# Designing a minibinder against a bacterial HD/PDEase domain-containing protein

Target sequence: MLRRFPLNRDGTFIENFATENHLWLTLLALHSANKYFRGMVRDDGSQEITHATATCCGLIDREILLFVPDIPINLVDEILTVALLHDLIENTNVTVNDIGKVFGKKVAHEVDLLTKRPEHKKDIRKYYRRVGRSIVTVLVKTIDKLNVAGSIIKVAKTADRIEKQAGEARIMLPIMKRMRKKYPVFKGMLINCREAMKSILIGIDAHIEVLRENEDLKKKNERLKKRVNKFKKKKKRK

Starting binder: MKRFKMKKKDIKKFFAQIILELYFIIKKRIKKLKKSGSDSEEIRFLQKGARYLQERLAMYFGIPVDDDDFDID

Computed backbone of the complex, before any changes:
């Protein structure tokens, strides 16, 4: 029955990990996300489910196993569940109450904290203040932003789009710094993620400079073309 | 971003279907472990997971599942 909707490679890894460790909420979230996000694509043409499973895998493989090996198993189940569901309210008509009935109030609240609302478009810092209220939401958003920042140069068409994503990643830097103090068990993980993000942001800044310069050269070329056409029209009258 | 739209009734049915599918996978695994004479501790742990799913179906979706489905055959 669950095999009606085949899992991608990351999803198969998550399923094996969750099965081995009896992470019931993570298994339920994985198959819920796999079914709900079926056929949904992101602005870059990639599948929505690929984003959800990549965030979850980043938490398992590169961060939790490496830096937090003694983490309580019920907290792992909560973190991974929230990672798989973090875009569900934002991208579908599923509500906080729907998630609460299936996954419990704590997971529902955390997914709600990770959901951008229309009022956040005017002041994105309001959104990140909500993200900063929970260690779970900070961990999930940290990996989410690392994945986005790591690919943004390849997929974004304009410097403005890249700058927007880089700005959001920068807002996470002080949040991660505060959380490593408050939650010492995650200190190693948060230091590693923060340094990785700072390194990626240096590369993004260099790429934005190149894009801005190319835009300026394009504008100069169009102005020159207009001047040449004007000269050609003037020459024709003679 | 595309927004996945379902009627409220369909959202509940969708979650119920996923829970039922996972429940039957667990039940099938319990049955297989019993036939092989495998560890009764793993069987009890899987029964615990199945009972969690049963509670969600009954309490929040109004879909009762027969307790006999969790009993040892």
């Amino acid at each position: 029955m669950l095999r009606r909707f085949p899992l991608n490679r990351d999803g198969t890894f998550i399923e094996n990990f969750a099965t081995e460790n009896h992470l019931w909420l993570t298994l339920l979230a994985l198959h819920s996300a796999n079914k709900y996000f079926r056929g949904m694509v992101r602005d870059d043409g990639s599948q929505e489910i690929t984003h959800a499973t990549a965030t979850c895998c980043g938490l398992i493989d590169r961060e939790i196993l490496l830096f937090v090996p003694d983490i309580p198993i019920n907290l792992v189940d909560e973190i991974l569940t929230v990672a798989l569901l973090h875009d569900l309210i934002e991208n579908t008509n599923v509500t906080v109450n729907d998630i609460g009935k299936v996954f419990g109030k704590k997971v529902a609240h955390e997914v709600d904290l990770l959901t951008k609302r229309p009022e956040h478009k005017k002041d994105i810092r309001k959104y990140y203040r909500r993200v900063g209220r929970s260690i779970v939401t900070v961990l999930v958003k940290t990996i989410d932003k690392l994945n986005v920042a790591g690919s943004i140069i390849k997929v974004a068409k304009t410097a403005d789009r890249i700058e927007k994503q880089a700005g959001e990643a920068r807002i996470m830097l002080p949040i991660m710094k505060r959380m490593r103090k408050k939650y010492p068990v995650f200190k190693g993980m948060l230091i590693n993620c923060r340094e990785a993000m700072k390194s990626i942001l240096i590369g993004i800044d260099a790429h934005i400079e190149v894009l801005r310069e190319n835009e300026d050269l394009k504008k100069k070329n169009e102005r020159l073309k207009k001047r040449v056409n004007k000269f050609k029209k003037k020459k024709k009258r003679k | 971003m595309k927004r996945f739209k379902m009627k409220k009734k369909d959202i509940k049915k969708f979650f119920a279907q996923i829970i039922l599918e996972l429940y039957f996978i667990i039940k099938k695994r319990i049955k297989k472990l019993k036939k092989s004479g495998s560890d009764s501790e793993e069987i009890r742990f899987l029964q615990k997971g199945a009972r969690y799913l049963q509670e969600r179906l009954a309490m929040y979706f109004g879909i009762p599942v027969d307790d006999d489905d969790f009993d040892i055959d």

All structures and effects described here are computed predictions, not measurements.

## Round 1

Q: The binder's loop residue Phe4 lies against target Tyr36 and Met40, while Ile19 in helix 1 grazes target Leu28 and Val102. Briefly: F4L/I19Y and predicted binding?

A: Impairs it. No reliable complex emerges, perhaps because leucine covers less surface or tyrosine crowds the interface. The starting binder remains the template, meaning the best design so far.

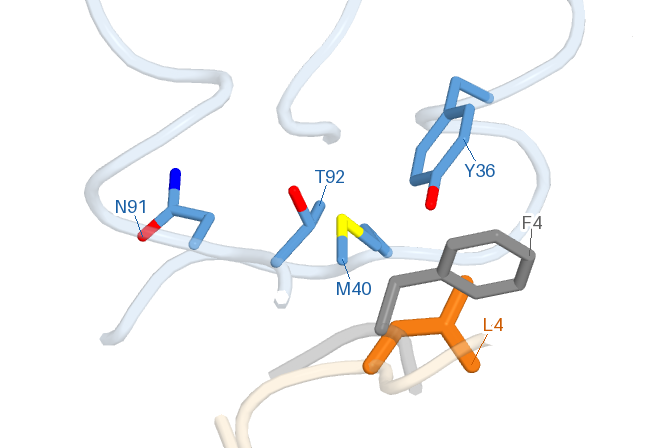
F4L beside target Tyr36, Met40, Asn91 and Thr92, with the old side chain gray, the new one orange and target residues blue. Dashes in these pictures mark polar contacts in a single prediction; a bond that most other predictions lack is treated as absent in the text.

## Round 2

Q: Binder Phe45, in helix 2, rests on target His22; Lys8 and Tyr60 only brush target Thr95 and Lys101, respectively. Gain, loss or no change in predicted binding from K8Q/F45T/Y60Q?

A: Loss. The binder's placement becomes uncertain. Removing two aromatic rings may cost packing, but neither change is isolated.

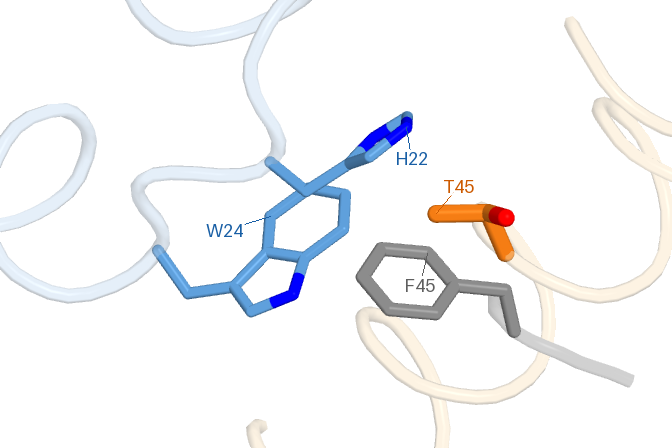
F45T with target His22 and Trp24.

## Round 3

Q: Binder Ile11, in helix 1, touches target Asn93 and Val94; Met59 has no lasting contact. Say whether I11V/M59E raises predicted binding.

A: It does, and this becomes the template. Val11 meets target Val94 and Asp98, while Glu59 stays off the interface. Binder Arg56 gains contact with target Val102, though the opening loop loses two hydrogen bonds. The smaller valine may reseat the helix, but the credit is shared.

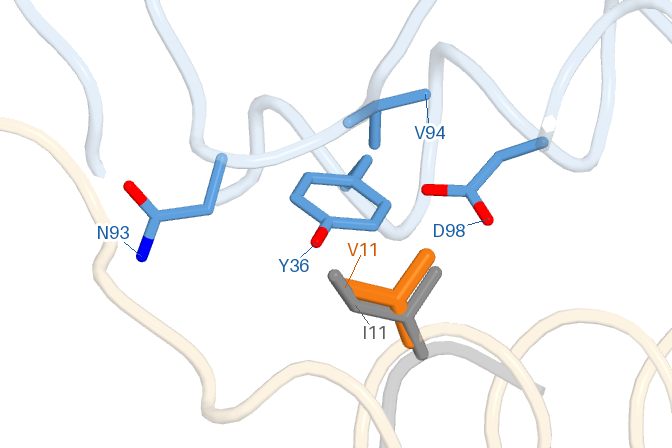
I11V with target Tyr36, Asn93, Val94 and Asp98.

## Round 4

Q: Binder Phe14, in helix 1, covers target Ser32, Lys35 and Tyr36. In helix 2, Gly49 skims target Trp24 and Ala50 makes no stable contact. Is F14D/G49M/A50V predicted to bind better than the template?

A: No, it's predicted to be poorer. Asp14 forms a salt bridge with target Lys35 and Met49 reaches Trp24, but binder Phe45 loses its backbone hydrogen bond to Trp24. Val50 still touches no target residue steadily; its branched side chain may suit the helix less than alanine.

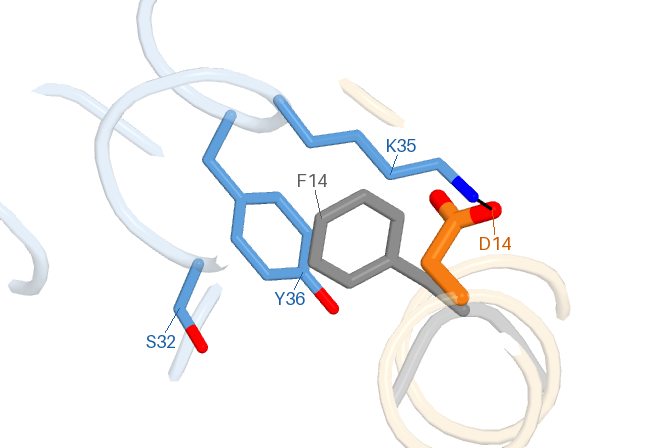
F14D with target Ser32, Lys35 and Tyr36.

## Round 5

Q: Binder Ile18 contacts target Lys35, and Phe45 contacts His22. Binder Tyr52 rests on target Leu25 and hydrogen-bonds to the Val102 backbone. Briefly: I18L/F45Q/Y52W and predicted binding?

A: Impairs it greatly. No dependable binding mode remains. Three contacting side chains change shape together, so the cause is unresolved.

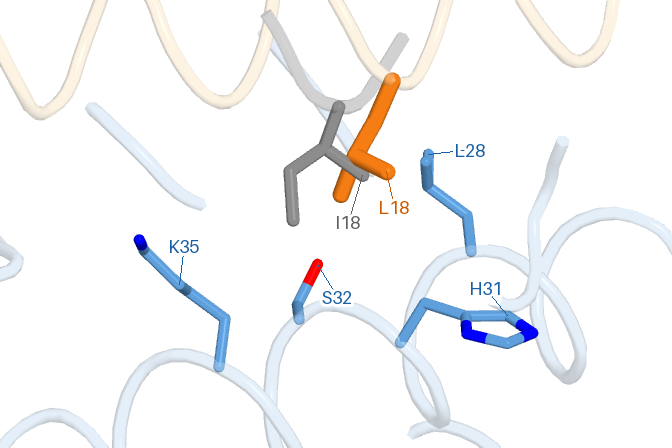
I18L with target Leu28, His31, Ser32 and Lys35.

## Round 6

Q: Binder Ile19 sits against target Leu28, and Tyr52 links target Leu25 and Val102. Gain, loss or no change in predicted binding from I19L/Y52N?

A: A large loss, with no trustworthy pose. Leucine's different branching may fit poorly, or the shorter asparagine may leave a gap.

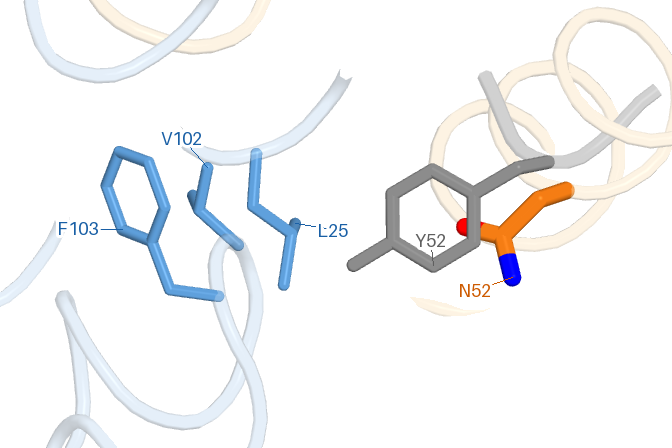
Y52N with target Leu25, Val102 and Phe103.

## Round 7

Q: Binder Phe14 covers target Ser32, Lys35 and Tyr36. In helix 2, Phe45 touches target His22 and Leu46 touches Trp24. Say whether F14D/F45K/L46F raises predicted binding.

A: It does, and all three carry forward. Asp14 pairs with the positive charge of target Lys35, Lys45 retains His22, and Phe46 spreads across Thr19, His22 and Trp24. The new ring may replace the aromatic surface given up next door. F14D also featured in round 4's loss, so its salt bridge alone guarantees nothing.

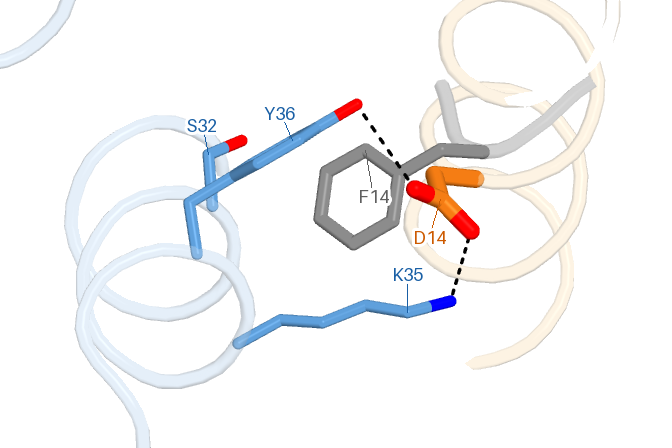
F14D with target Ser32, Lys35 and Tyr36.

## Round 8

Q: Binder Ile18 touches target His31, Ser32 and Lys35; Leu22 touches Leu28 and His31; Phe46 spans Thr19, His22 and Trp24. Is I18T/L22H/F46H predicted to outperform the template?

A: No, it's predicted to be far poorer, and cannot be placed reliably. Making three hydrophobic contacts more polar probably undermines the packing of both helices.

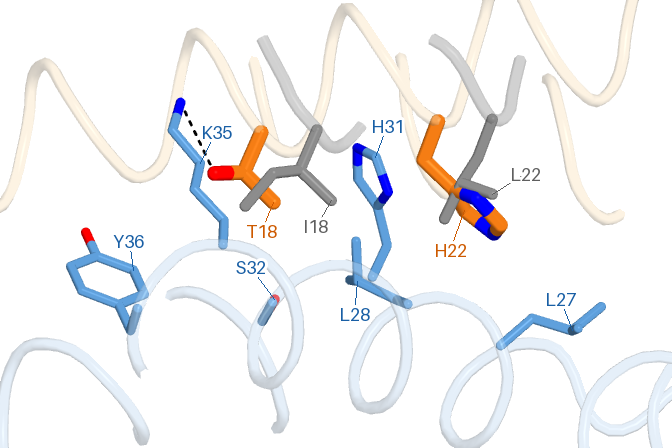
I18T/L22H with target Leu27, Leu28, His31, Ser32, Lys35 and Tyr36.

## Round 9

Q: Binder Val11 nestles among target Tyr36, Val94 and Asp98, Lys45 contacts His22, and Gly49 grazes Trp24. Briefly: V11T/K45V/G49T and predicted binding?

A: Impairs it severely, leaving no credible complex. Thr11 may bury a hydroxyl where a methyl group fitted, and two new beta-branched residues may destabilize helix 2.

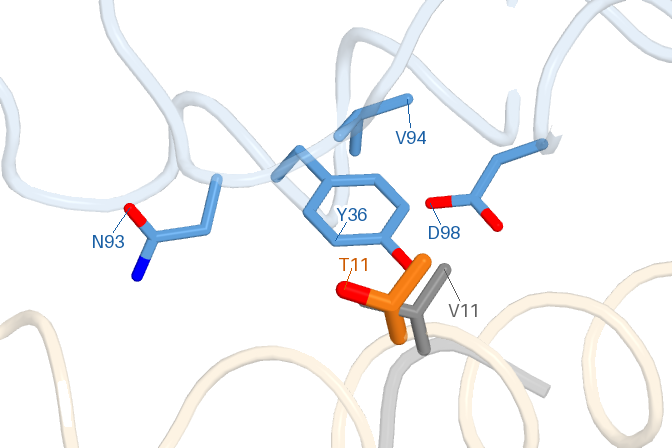
V11T with target Tyr36, Asn93, Val94 and Asp98.

## Round 10

Q: Binder Glu21, in helix 1, touches target Leu2; Arg56, in helix 2, hydrogen-bonds to the backbone of target Lys101. Gain, loss or no change in predicted binding from E21H/R56H?

A: Essentially no change, so the template stays. Binder His21 keeps the Leu2 contact, and His56 touches target Val102 and bonds to its backbone. One backbone hydrogen bond may simply stand in for another.

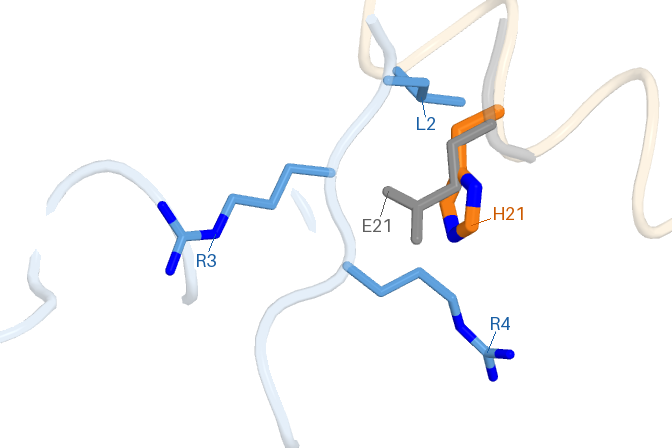
E21H with target Leu2, Arg3 and Arg4.

## Round 11

Q: Binder loop residue Lys7 brushes target Asn93, while Tyr60 lies on target Lys101 and Val102. Say whether K7H/Y60K raises predicted binding.

A: It doesn't; predicted binding is flat, and neither is kept. His7 has no lasting contact and Lys60 only skims target Lys101. The tyrosine may be dispensable, or new helix 1 contacts with target Leu28 and Ser32 may compensate.

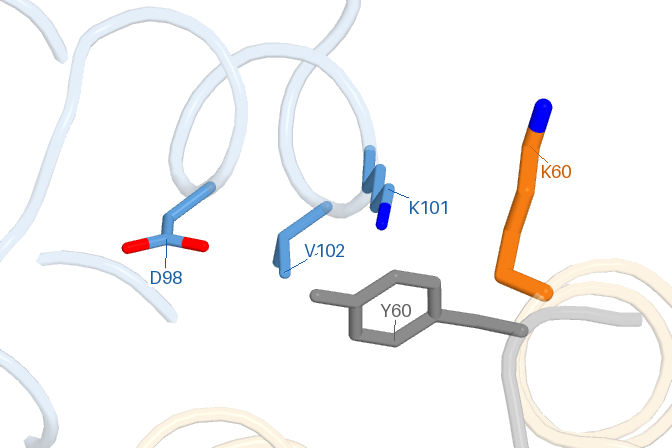
Y60K with target Asp98, Lys101 and Val102.

## Round 12

Q: Binder Lys5 grazes target Asn93, Leu20 has no stable contact, and Arg56 bonds to the target's Lys101 backbone. Is K5Q/L20M/R56W a better predicted binder than the template?

A: No, a much poorer one. Gln5 and Met20 stay off the interface. Trp56 touches target Val102 without a hydrogen bond, while binder Phe15 loses Val94 and Tyr60 loses Val102. Since histidine was tolerated at 56, tryptophan's bulk or the missing bond may be responsible.

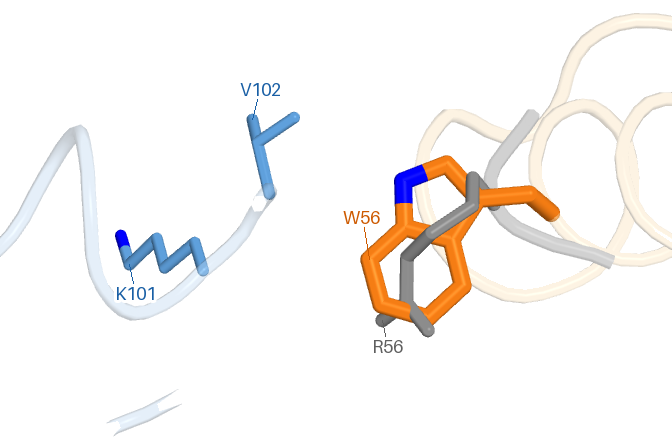
R56W with target Lys101 and Val102.

## Round 13

Q: Binder Gly49 only skims target Trp24, and Tyr52 rests on target Leu25. Briefly: G49M/Y52N and predicted binding?

A: Improves it greatly, giving a new template. Met49 contacts target His22 and Trp24. Binder Asn52, Leu53 and Arg56 also gather around Trp24, while Ile26 and Phe46 release it, and Arg56 bonds to the target's Val102 backbone.

Each change lost earlier in other company (rounds 4 and 6). Together, methionine may supply hydrophobic surface while the smaller asparagine makes room for the target's ring.

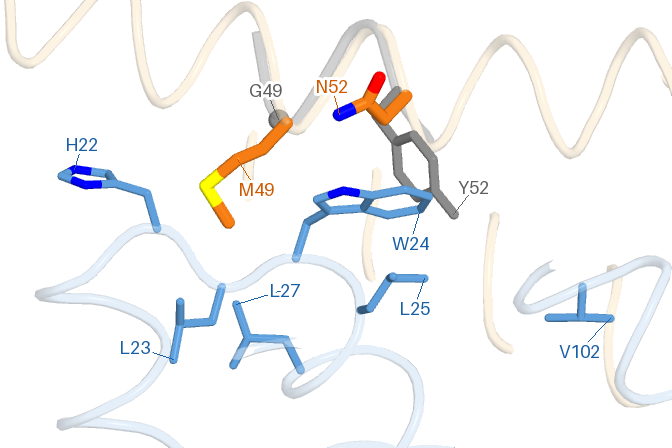
G49M/Y52N with target His22, Leu23, Trp24, Leu25, Leu27 and Val102.

## Round 14

Q: Binder Ile25 brushes target His31, and Leu53 lies against target Trp24. Gain, loss or no change in predicted binding from I25M/L53M?

A: No real change; the template stands. Met25 only grazes target Glu15 and Leu27, and Met53 keeps Trp24, suggesting that either hydrophobic side chain serves at 53.

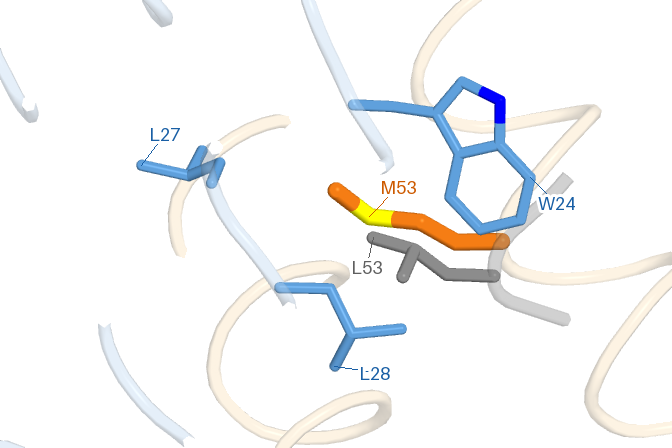
L53M with target Trp24, Leu27 and Leu28.

## Round 15

Q: Binder loop residue Met6 touches target Tyr36, Asp14 pairs with Lys35, and Met49 contacts His22 and Trp24. Say whether M6I/D14M/M49V raises predicted binding.

A: It doesn't; it lowers it. Ile6 and Val49 keep the same partners, and Met14 touches target Lys35 and Tyr36 but cannot form the salt bridge. That lost charge pairing, or valine's shorter reach, may explain the drop.

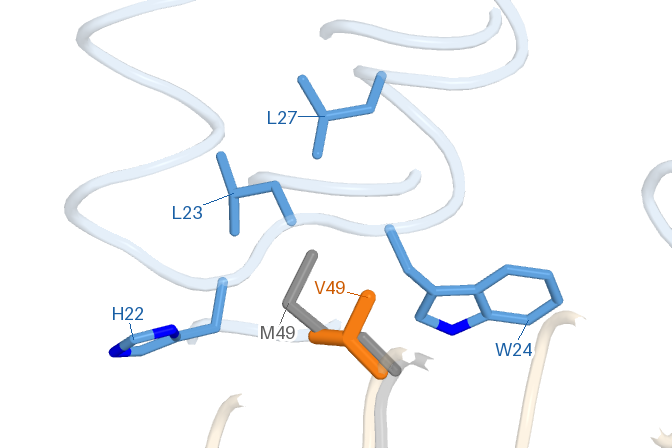
M49V with target His22, Leu23, Trp24 and Leu27.

## The best design

The round 13 design carries I11V/F14D/F45K/L46F/G49M/Y52N/M59E and is predicted to bind far better than the start, with a confidently modelled interface.

Final binder: MKRFKMKKKDVKKDFAQIILELYFIIKKRIKKLKKSGSDSEEIRKFQKMARNLQERLAEYFGIPVDDDDFDID

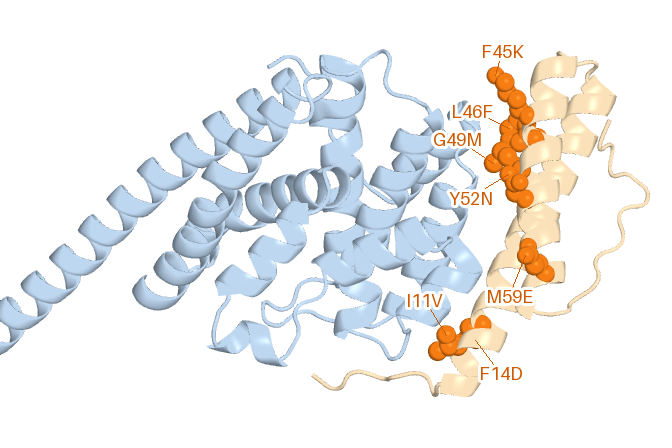
The final complex, with the target pale blue, the binder pale orange and side chains that differ from the start as orange spheres.

## What this target wants

These preferences belong to combinations, since no change was tested alone. Along binder helix 1, the predictions favor hydrophobic side chains: Val11 and Phe15 against target Tyr36 and Val94, and Ile18, Ile19 and Leu22 along the target helix from Leu27 to Lys35. Binder Asp14 and Gln17 give target Lys35 polar partners.

Along helix 2, they favor Lys45 and aromatic Phe46 at target His22, with long Met49, small Asn52 and hydrophobic residue 53 around target Trp24. Position 56 appears to suit a side chain that hydrogen-bonds to the target backbone at Lys101 or Val102.

The predictions disfavor combinations that put polar residues at binder positions 11, 18, 22 or 46, replace Ile19, or place tryptophan at 52 or 56.